# Designing a nanobody against the amidohydrolase PncC

The target is nicotinamide-nucleotide amidohydrolase PncC: MNIPMQAVSFLTSRGLKLATAESCTGGQIASYLASVPGSGACLDVGFVSYSPSGKAGFLGVRRTTMEQFGLTSEEVAHEMAEGVLRQEGCCADVAVSNTGLADAAPEGGPPAGTQCFAWSFRTRNGELLTFTETRLFPGDRNEVRSAAALYALSRIEHYFDRLPRTQREHSQRTSP

The starting binder is a nanobody (VHH): EVQLVESGGGLVQAGGSLRLSCVASGITIEYSALAWYRQPPGNERDWVATIIDDLKSYADSVKGRFTVSRDNAKNTLYLQMNSLEPEDTATYYCWDGPEDIWGQGTLVTVSS

The two are predicted to dock like this:
């Protein structure tokens, strides 16, 4: 299991704590990370929010966003990731979110296997900077969910490196 | 710069085997999400197999016959194709999901 180990190594080396906001992946992003010895140093909190009411009530996803863009959208993923970072008591520096379709596609919507992600970073001035992706994962329900969870972890470092350099520096002083 | 280069295609009799290779440069395949796709003559590109970390998944039409793997030291993705059928005739492409980069393809022709 190389991707979760690399994610823990990256997060701990930079003194970063991760939070998750998962729908389709059902907690597997957090579970993959937690499977790595030492992950307690970098895993803060995980939310699993399957329903529209869960997304709105616990993560602050706007109902207008869900209505306008659909549940499987980068816009919903964006609000999920930022929503977890805005939770009272959340100490995470980065959030990753997922919303997607494992094995069923609504008419007129994206195909089955479509997964949307966001990676949101807390900066020195308290602002959030967020990146999003949409990817199609073919395969059966559990193959889709597992692949999406690993993919989400694999992109944390990529998007961290795309932050402006001044925004990255606030976290390095918390490393042992 | 990122490049993917496929090789190993050719003409093979039905029931035969081939191994395709995809050599990557500019990325580290160990931590990437990689896939094989194929495009039959006159048709759309179809998914064949995905490998991400230790997770491997396959299209129903190739399950049990095809195996995806990688050699991290050689930065190379493989597709082992066994029990080939004429319906497997296609140009095979490797794809890197994170960079959204395709190779140029390698033609596989399966004769009856």

Residues are numbered sequentially along each chain, not by an antibody scheme. All structures and outcomes here are computed, and none has been checked by experiment.

The site on the target includes the N-terminus (Met1 to Gln6), a helical face running from Glu143 to Arg155, and a strand and loop from Arg135 to Gly139. The binder's CDR1 and CDR2 meet the N-terminus and helical face, framework Trp47 rests on the loop, and CDR3 reaches the strand and the target's Tyr151 and Arg155. Each variant is compared with the parent sequence, the best design up to that point.

## 1. Tyr31Thr

The binder's Tyr31, in CDR1, lies against the target's Gln6. With threonine in its place, the nanobody is predicted to bind much more tightly, and this variant becomes the parent sequence.

Thr31 keeps the Gln6 contact and also reaches the target's Ile3. A short, branched side chain probably fits beside this helix more easily than an aromatic ring, and its methyl group suits isoleucine.

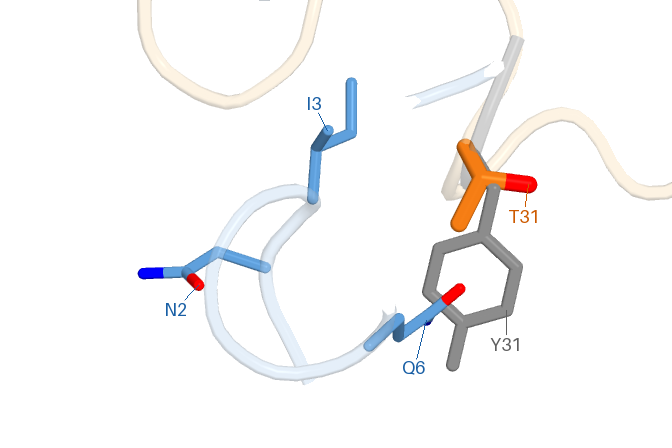
Tyr31Thr beside the target's Asn2, Ile3 and Gln6, with the old side chain in gray, the new one in orange and target residues in blue. Dashes in these pictures mark polar contacts in a single prediction; the discussion ignores those that don't recur across predictions.

## 2. Asp100Gln

In CDR3, Asp100 only grazes the target's Arg135. The glutamine variant underperforms badly in silico and is set aside.

No reliable binding arrangement emerges, so there are no new contacts to interpret. Removing a negative charge near arginine might matter, but so marginal a contact hardly explains the loss.

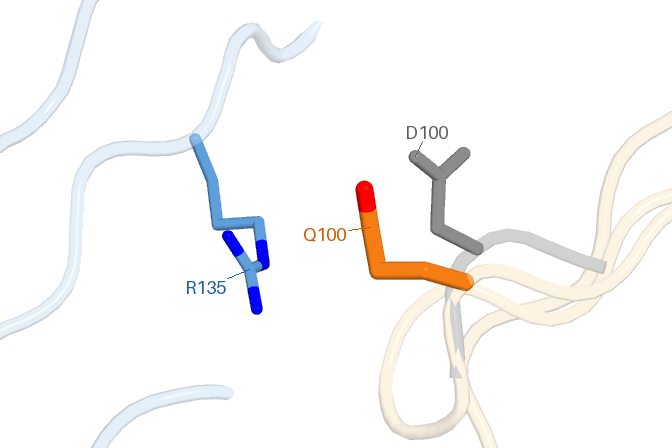
Asp100Gln near the target's Arg135.

## 3. Pro98Thr and Asp100Gln

Here the same glutamine is paired with a substitution at Pro98, a CDR3 residue that sits against the target's Tyr151 and Arg155 and hydrogen-bonds through its backbone to Arg135. The pair is a far poorer predicted binder, so the parent sequence stands.

Again the placement on the target is uncertain. Threonine does not rescue Gln100 in this background, and its own effect cannot be read.

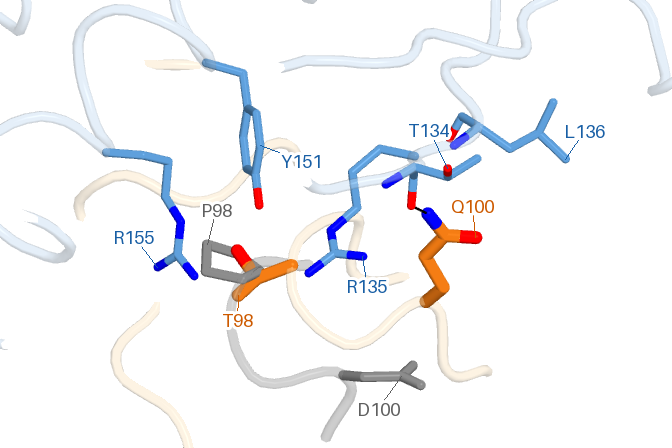
Pro98Thr and Asp100Gln with the target's Arg135, Tyr151 and Arg155.

## 4. Gly97Asn

Gly97 of CDR3 has no side chain and uses its backbone to hydrogen-bond to the target's Arg135. Asparagine here outperforms the parent sequence in silico and is carried forward alongside Thr31.

Asn97 trades that bond for one to the backbone of the target's Leu136, plausibly anchoring CDR3 to the strand. Distant contacts shift too. The binder's Glu30 moves its hydrogen bond from the target's Met1 backbone to Asn2, and Asp53 gains contact with Met1 and a bond to the Asn2 backbone. Meanwhile Thr31 leaves the target's Gln6 and Leu55 leaves Ala147, so the benefit may not be purely local.

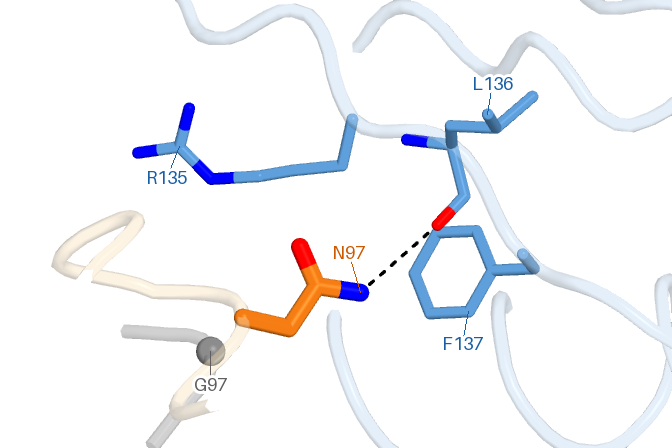
Gly97Asn beside the target's Arg135, Leu136 and Phe137.

## 5. Glu30Asp and Asp53Glu

Glu30 in CDR1 hydrogen-bonds to the target's Asn2. Asp53 in CDR2 nestles against the target's Met1, Asn2 and Ile3, bonding to the backbone of the last two. Exchanging these acids gives a variant predicted to bind much more weakly, and it is dropped.

The shorter Asp30 merely brushes the target's Gln6. Glu53 keeps the Ile3 bond and touches Leu150 but loses the Asn2 bond, while the binder's Asp54 and Leu55 let go of Met1. Charge is unchanged, which points to side-chain length, though the blame cannot be divided.

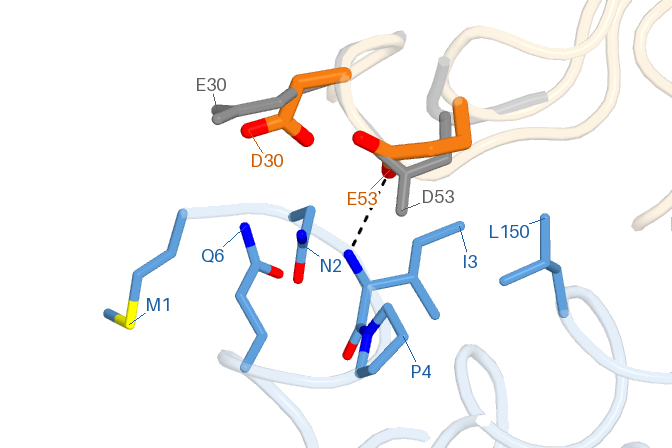
Glu30Asp and Asp53Glu around the target's Met1 to Pro4, Gln6 and Leu150.

## 6. Leu55Phe and Pro98Phe

Leu55 in CDR2 touches the target's Met1, Ser146 and Leu150, while Pro98 lies against Tyr151 and Arg155. Phenylalanine at both positions makes a much poorer predicted binder, and neither substitution is kept.

The complex cannot be modelled with confidence. Either ring could be too bulky for the space it inherits.

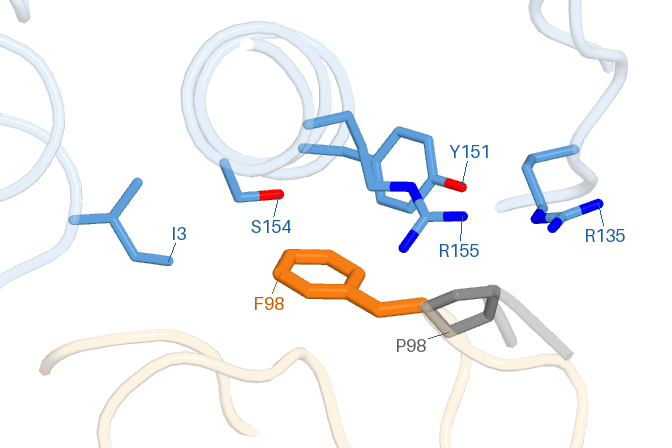
Pro98Phe among the target's Ile3, Arg135, Tyr151, Ser154 and Arg155.

## 7. Asn97Ile and Pro98Asp

These substitutions replace Asn97, which bonds to the target's Leu136 backbone, and Pro98, the neighbor of the target's Arg135, Tyr151 and Arg155. In silico, the variant underperforms by a wide margin and is discarded.

It finds no convincing position on the target. Isoleucine's side chain cannot hydrogen-bond, and aspartate may suit the Tyr151 ring poorly despite the nearby arginines, but either explanation is conjecture.

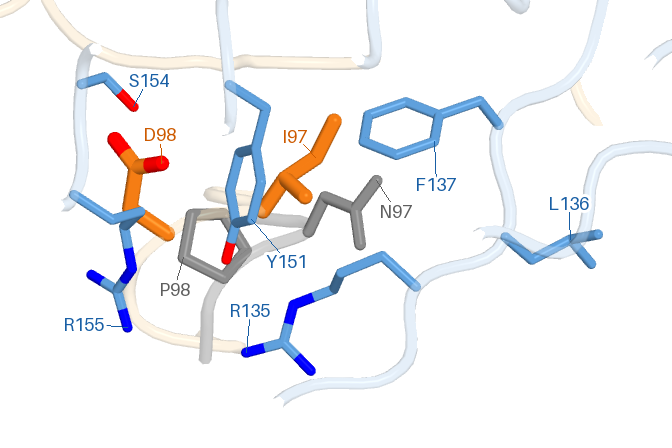
Asn97Ile and Pro98Asp near the target's Arg135 to Phe137, Tyr151 and Arg155.

## 8. Asp53Met

Methionine replaces the aspartate that bonds to the backbone of the target's Asn2 and Ile3. Predicted binding is much weaker, and the parent sequence is retained.

Met53 touches the target's Asn2, Pro4 and Leu150 but makes neither bond. The binder's Glu30 also loses its bond to Asn2, and Asp54 its hold on Met1. Exposed backbone NH groups at the start of a helix typically welcome a short carboxylate, and nonpolar contact apparently cannot compensate.

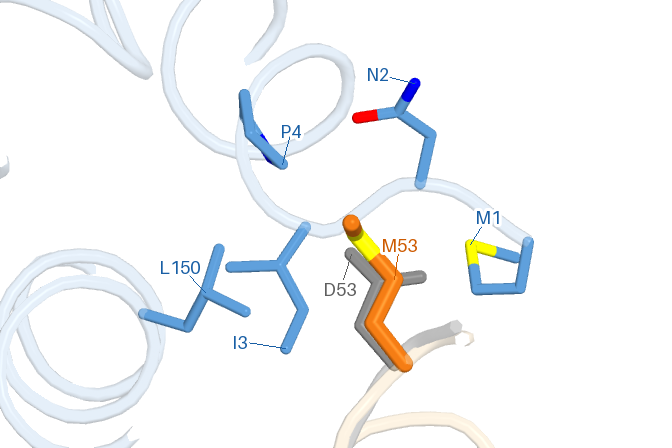
Asp53Met with the target's Met1 to Pro4 and Leu150.

## 9. Pro98Leu

This time Pro98, with its contacts to the target's Arg135, Tyr151 and Arg155, is changed alone. Leucine yields a far poorer predicted binder and is not adopted.

Leu98 preserves all those contacts, yet neighboring Asn97 loses its bond to the target's Leu136. The larger side chain may nudge CDR3 out of register with the strand.

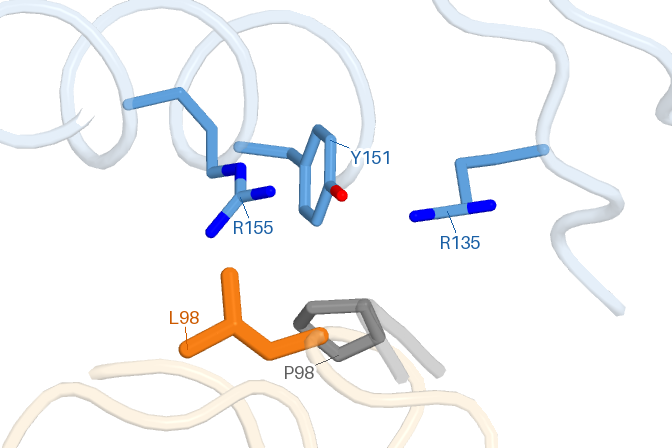
Pro98Leu with the target's Arg135, Tyr151 and Arg155.

## 10. Asp53Tyr

Tyrosine offers a ring and a hydroxyl where Asp53 meets the target's Met1, Asn2 and Ile3. This variant is predicted to bind far more weakly than the parent sequence, which stays.

Tyr53 hydrogen-bonds to the target's Asn2 and touches Pro4 and Leu150, but aspartate's bonds to the target backbone are gone. The binder's Asp54 releases Met1, and Glu30 switches from Asn2 to the Met1 backbone. It seems that a different hydrogen bond cannot stand in for the original network.

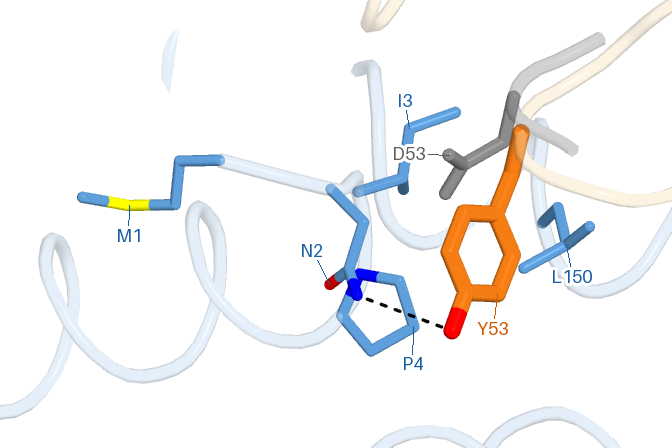
Asp53Tyr with the target's Met1 to Pro4 and Leu150.

## 11. Pro98Thr and Asp100Gln

The substitutions of variant 3 are now made on the parent sequence carrying Asn97. Pro98 touches the target's Arg135, Tyr151 and Arg155, and Asp100 has no lasting contact. The result is a better predicted binder and becomes the parent sequence.

Thr98 retains proline's contacts, and Gln100 settles against the target's Arg135. Asn97 adds a bond from its backbone to Arg135 while keeping the one to Leu136. Neither substitution can be credited alone. Only residue 97 distinguishes this design from variant 3, so the pair appears to depend on asparagine, perhaps because it steadies a loop that has lost its proline.

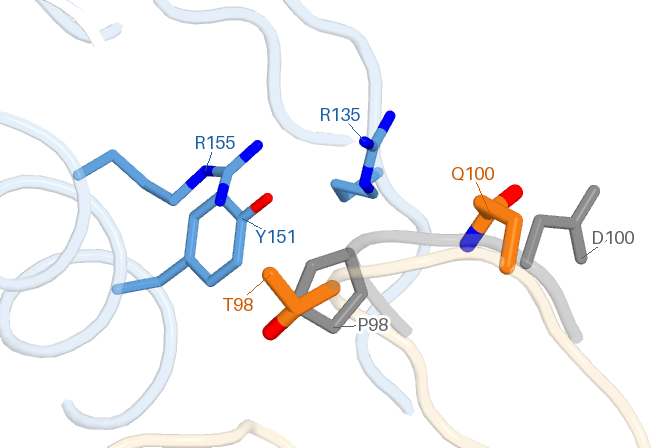
Pro98Thr and Asp100Gln beside the target's Arg135, Tyr151 and Arg155.

## 12. Thr50Lys and Asn97Asp

Thr50 in CDR2 makes glancing contact with the target's Pro138, and Asn97 bonds to Arg135 and Leu136. With charges at both positions, the nanobody underperforms heavily in silico, and the variant is rejected.

The modelled binder docks differently, with Lys50 bonding to the backbone of the target's Glu67 and Asp97 to that of Leu71. Lysine may crowd the original interface, or aspartate may lack a needed hydrogen-bond donor. The two effects cannot be separated.

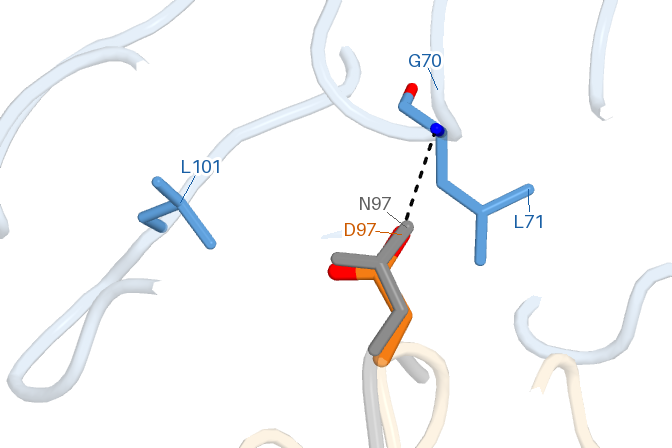
Asn97Asp near the target's Gly70, Leu71 and Leu101, with the old binder laid onto the new pose.

## 13. Asp53Glu and Asp54Ser

Asp53 bonds to the backbone of the target's Asn2 and Ile3, and Asp54 to that of Met1. Changing both leads to much weaker predicted binding, so the parent sequence is unchanged.

Glu53 keeps the Ile3 bond but not the Asn2 bond, Ser54 makes no persistent contact, and the binder's Glu30 comes away from Asn2. A loosened grip on the N-terminus is the likely cause.

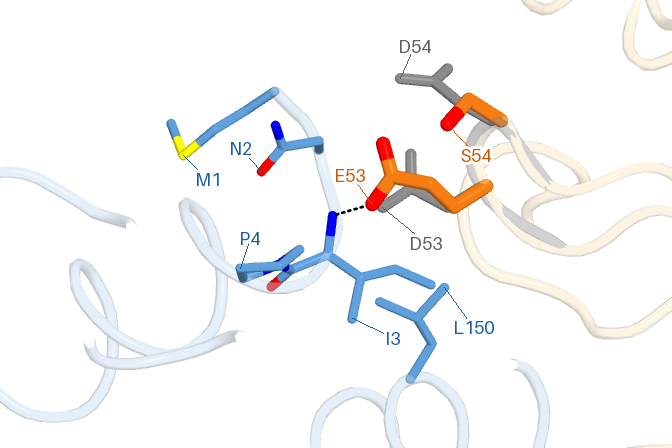
Asp53Glu and Asp54Ser with the target's Met1 to Pro4 and Leu150.

## 14. Ala33Gly

The methyl group of Ala33, in CDR1, rests on the target's Tyr151. Removing it produces a much poorer predicted binder, and alanine stays.

Gly33 has no stable contact with the target, and a new bond from Gln100 to the target's Arg135 does not make up the loss. Glycine probably leaves a gap beside the ring and may also loosen the backbone.

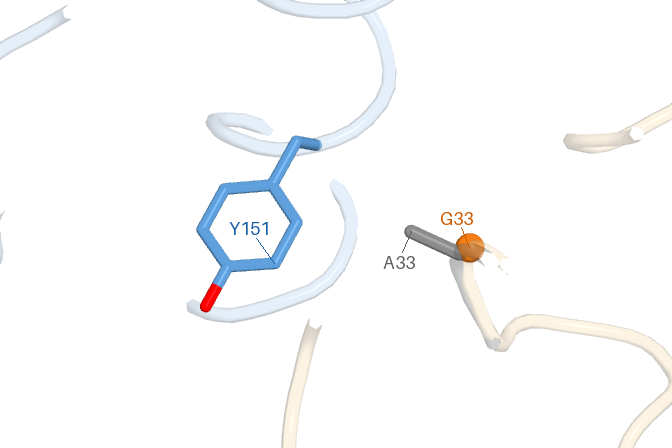
Ala33Gly beside the target's Tyr151.

## 15. Asp53Glu

Asp53, bonded to the target's Asn2 and Ile3 backbone, is lengthened by one methylene with no other change. The variant is predicted to bind more weakly and is not kept.

Glu53 bonds only to Ile3. The binder's Glu30 loses Asn2, and Asp54 loses its bond to Met1, suggesting that the extra length disturbs the neighbors. The drop is milder than in variant 13, so Asp54Ser probably carried a cost of its own there.

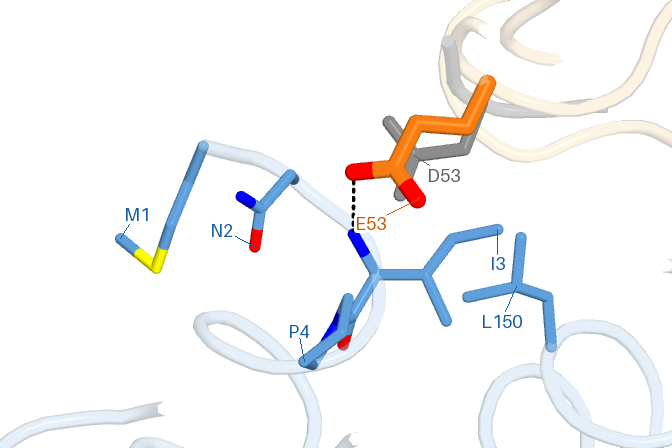
Asp53Glu with the target's Met1 to Pro4 and Leu150.

## What this target wants from a binder

The best design is variant 11, which carries Tyr31Thr, Gly97Asn, Pro98Thr and Asp100Gln. Its interface is modelled with confidence, and it is predicted to bind much more tightly than the starting nanobody.

Its sequence is: EVQLVESGGGLVQAGGSLRLSCVASGITIETSALAWYRQPPGNERDWVATIIDDLKSYADSVKGRFTVSRDNAKNTLYLQMNSLEPEDTATYYCWDNTEQIWGQGTLVTVSS

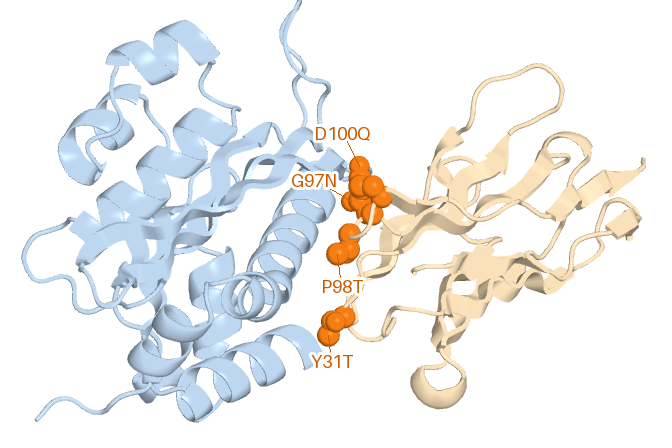
The final complex, with the target in pale blue, the binder in pale orange and side chains that differ from the start as orange spheres.

At the target's N-terminus, the predictions favor a precisely spaced polar network from the binder's Glu30, Asp53 and Asp54. Position 53 prefers aspartate to longer acidic, nonpolar or aromatic side chains. Beside the target's Ile3, position 31 does better with threonine than tyrosine.

On the helical face, they favor keeping the methyl of the binder's Ala33 against the target's Tyr151. The binder's Ile52 and Leu55 add nonpolar contact there, Ser57 meets the target's Glu143, and Trp47 covers Pro138 and Gly139, although none of these was varied alone.

Along the target's Arg135 and Leu136, they favor asparagine at binder position 97 and a compact residue at 98, with Thr98 and Gln100 helping as a pair only once Asn97 is present. The predictions argue against leucine at 98, glycine at 33 and substitutions that pull CDR2 off the target's N-terminal backbone.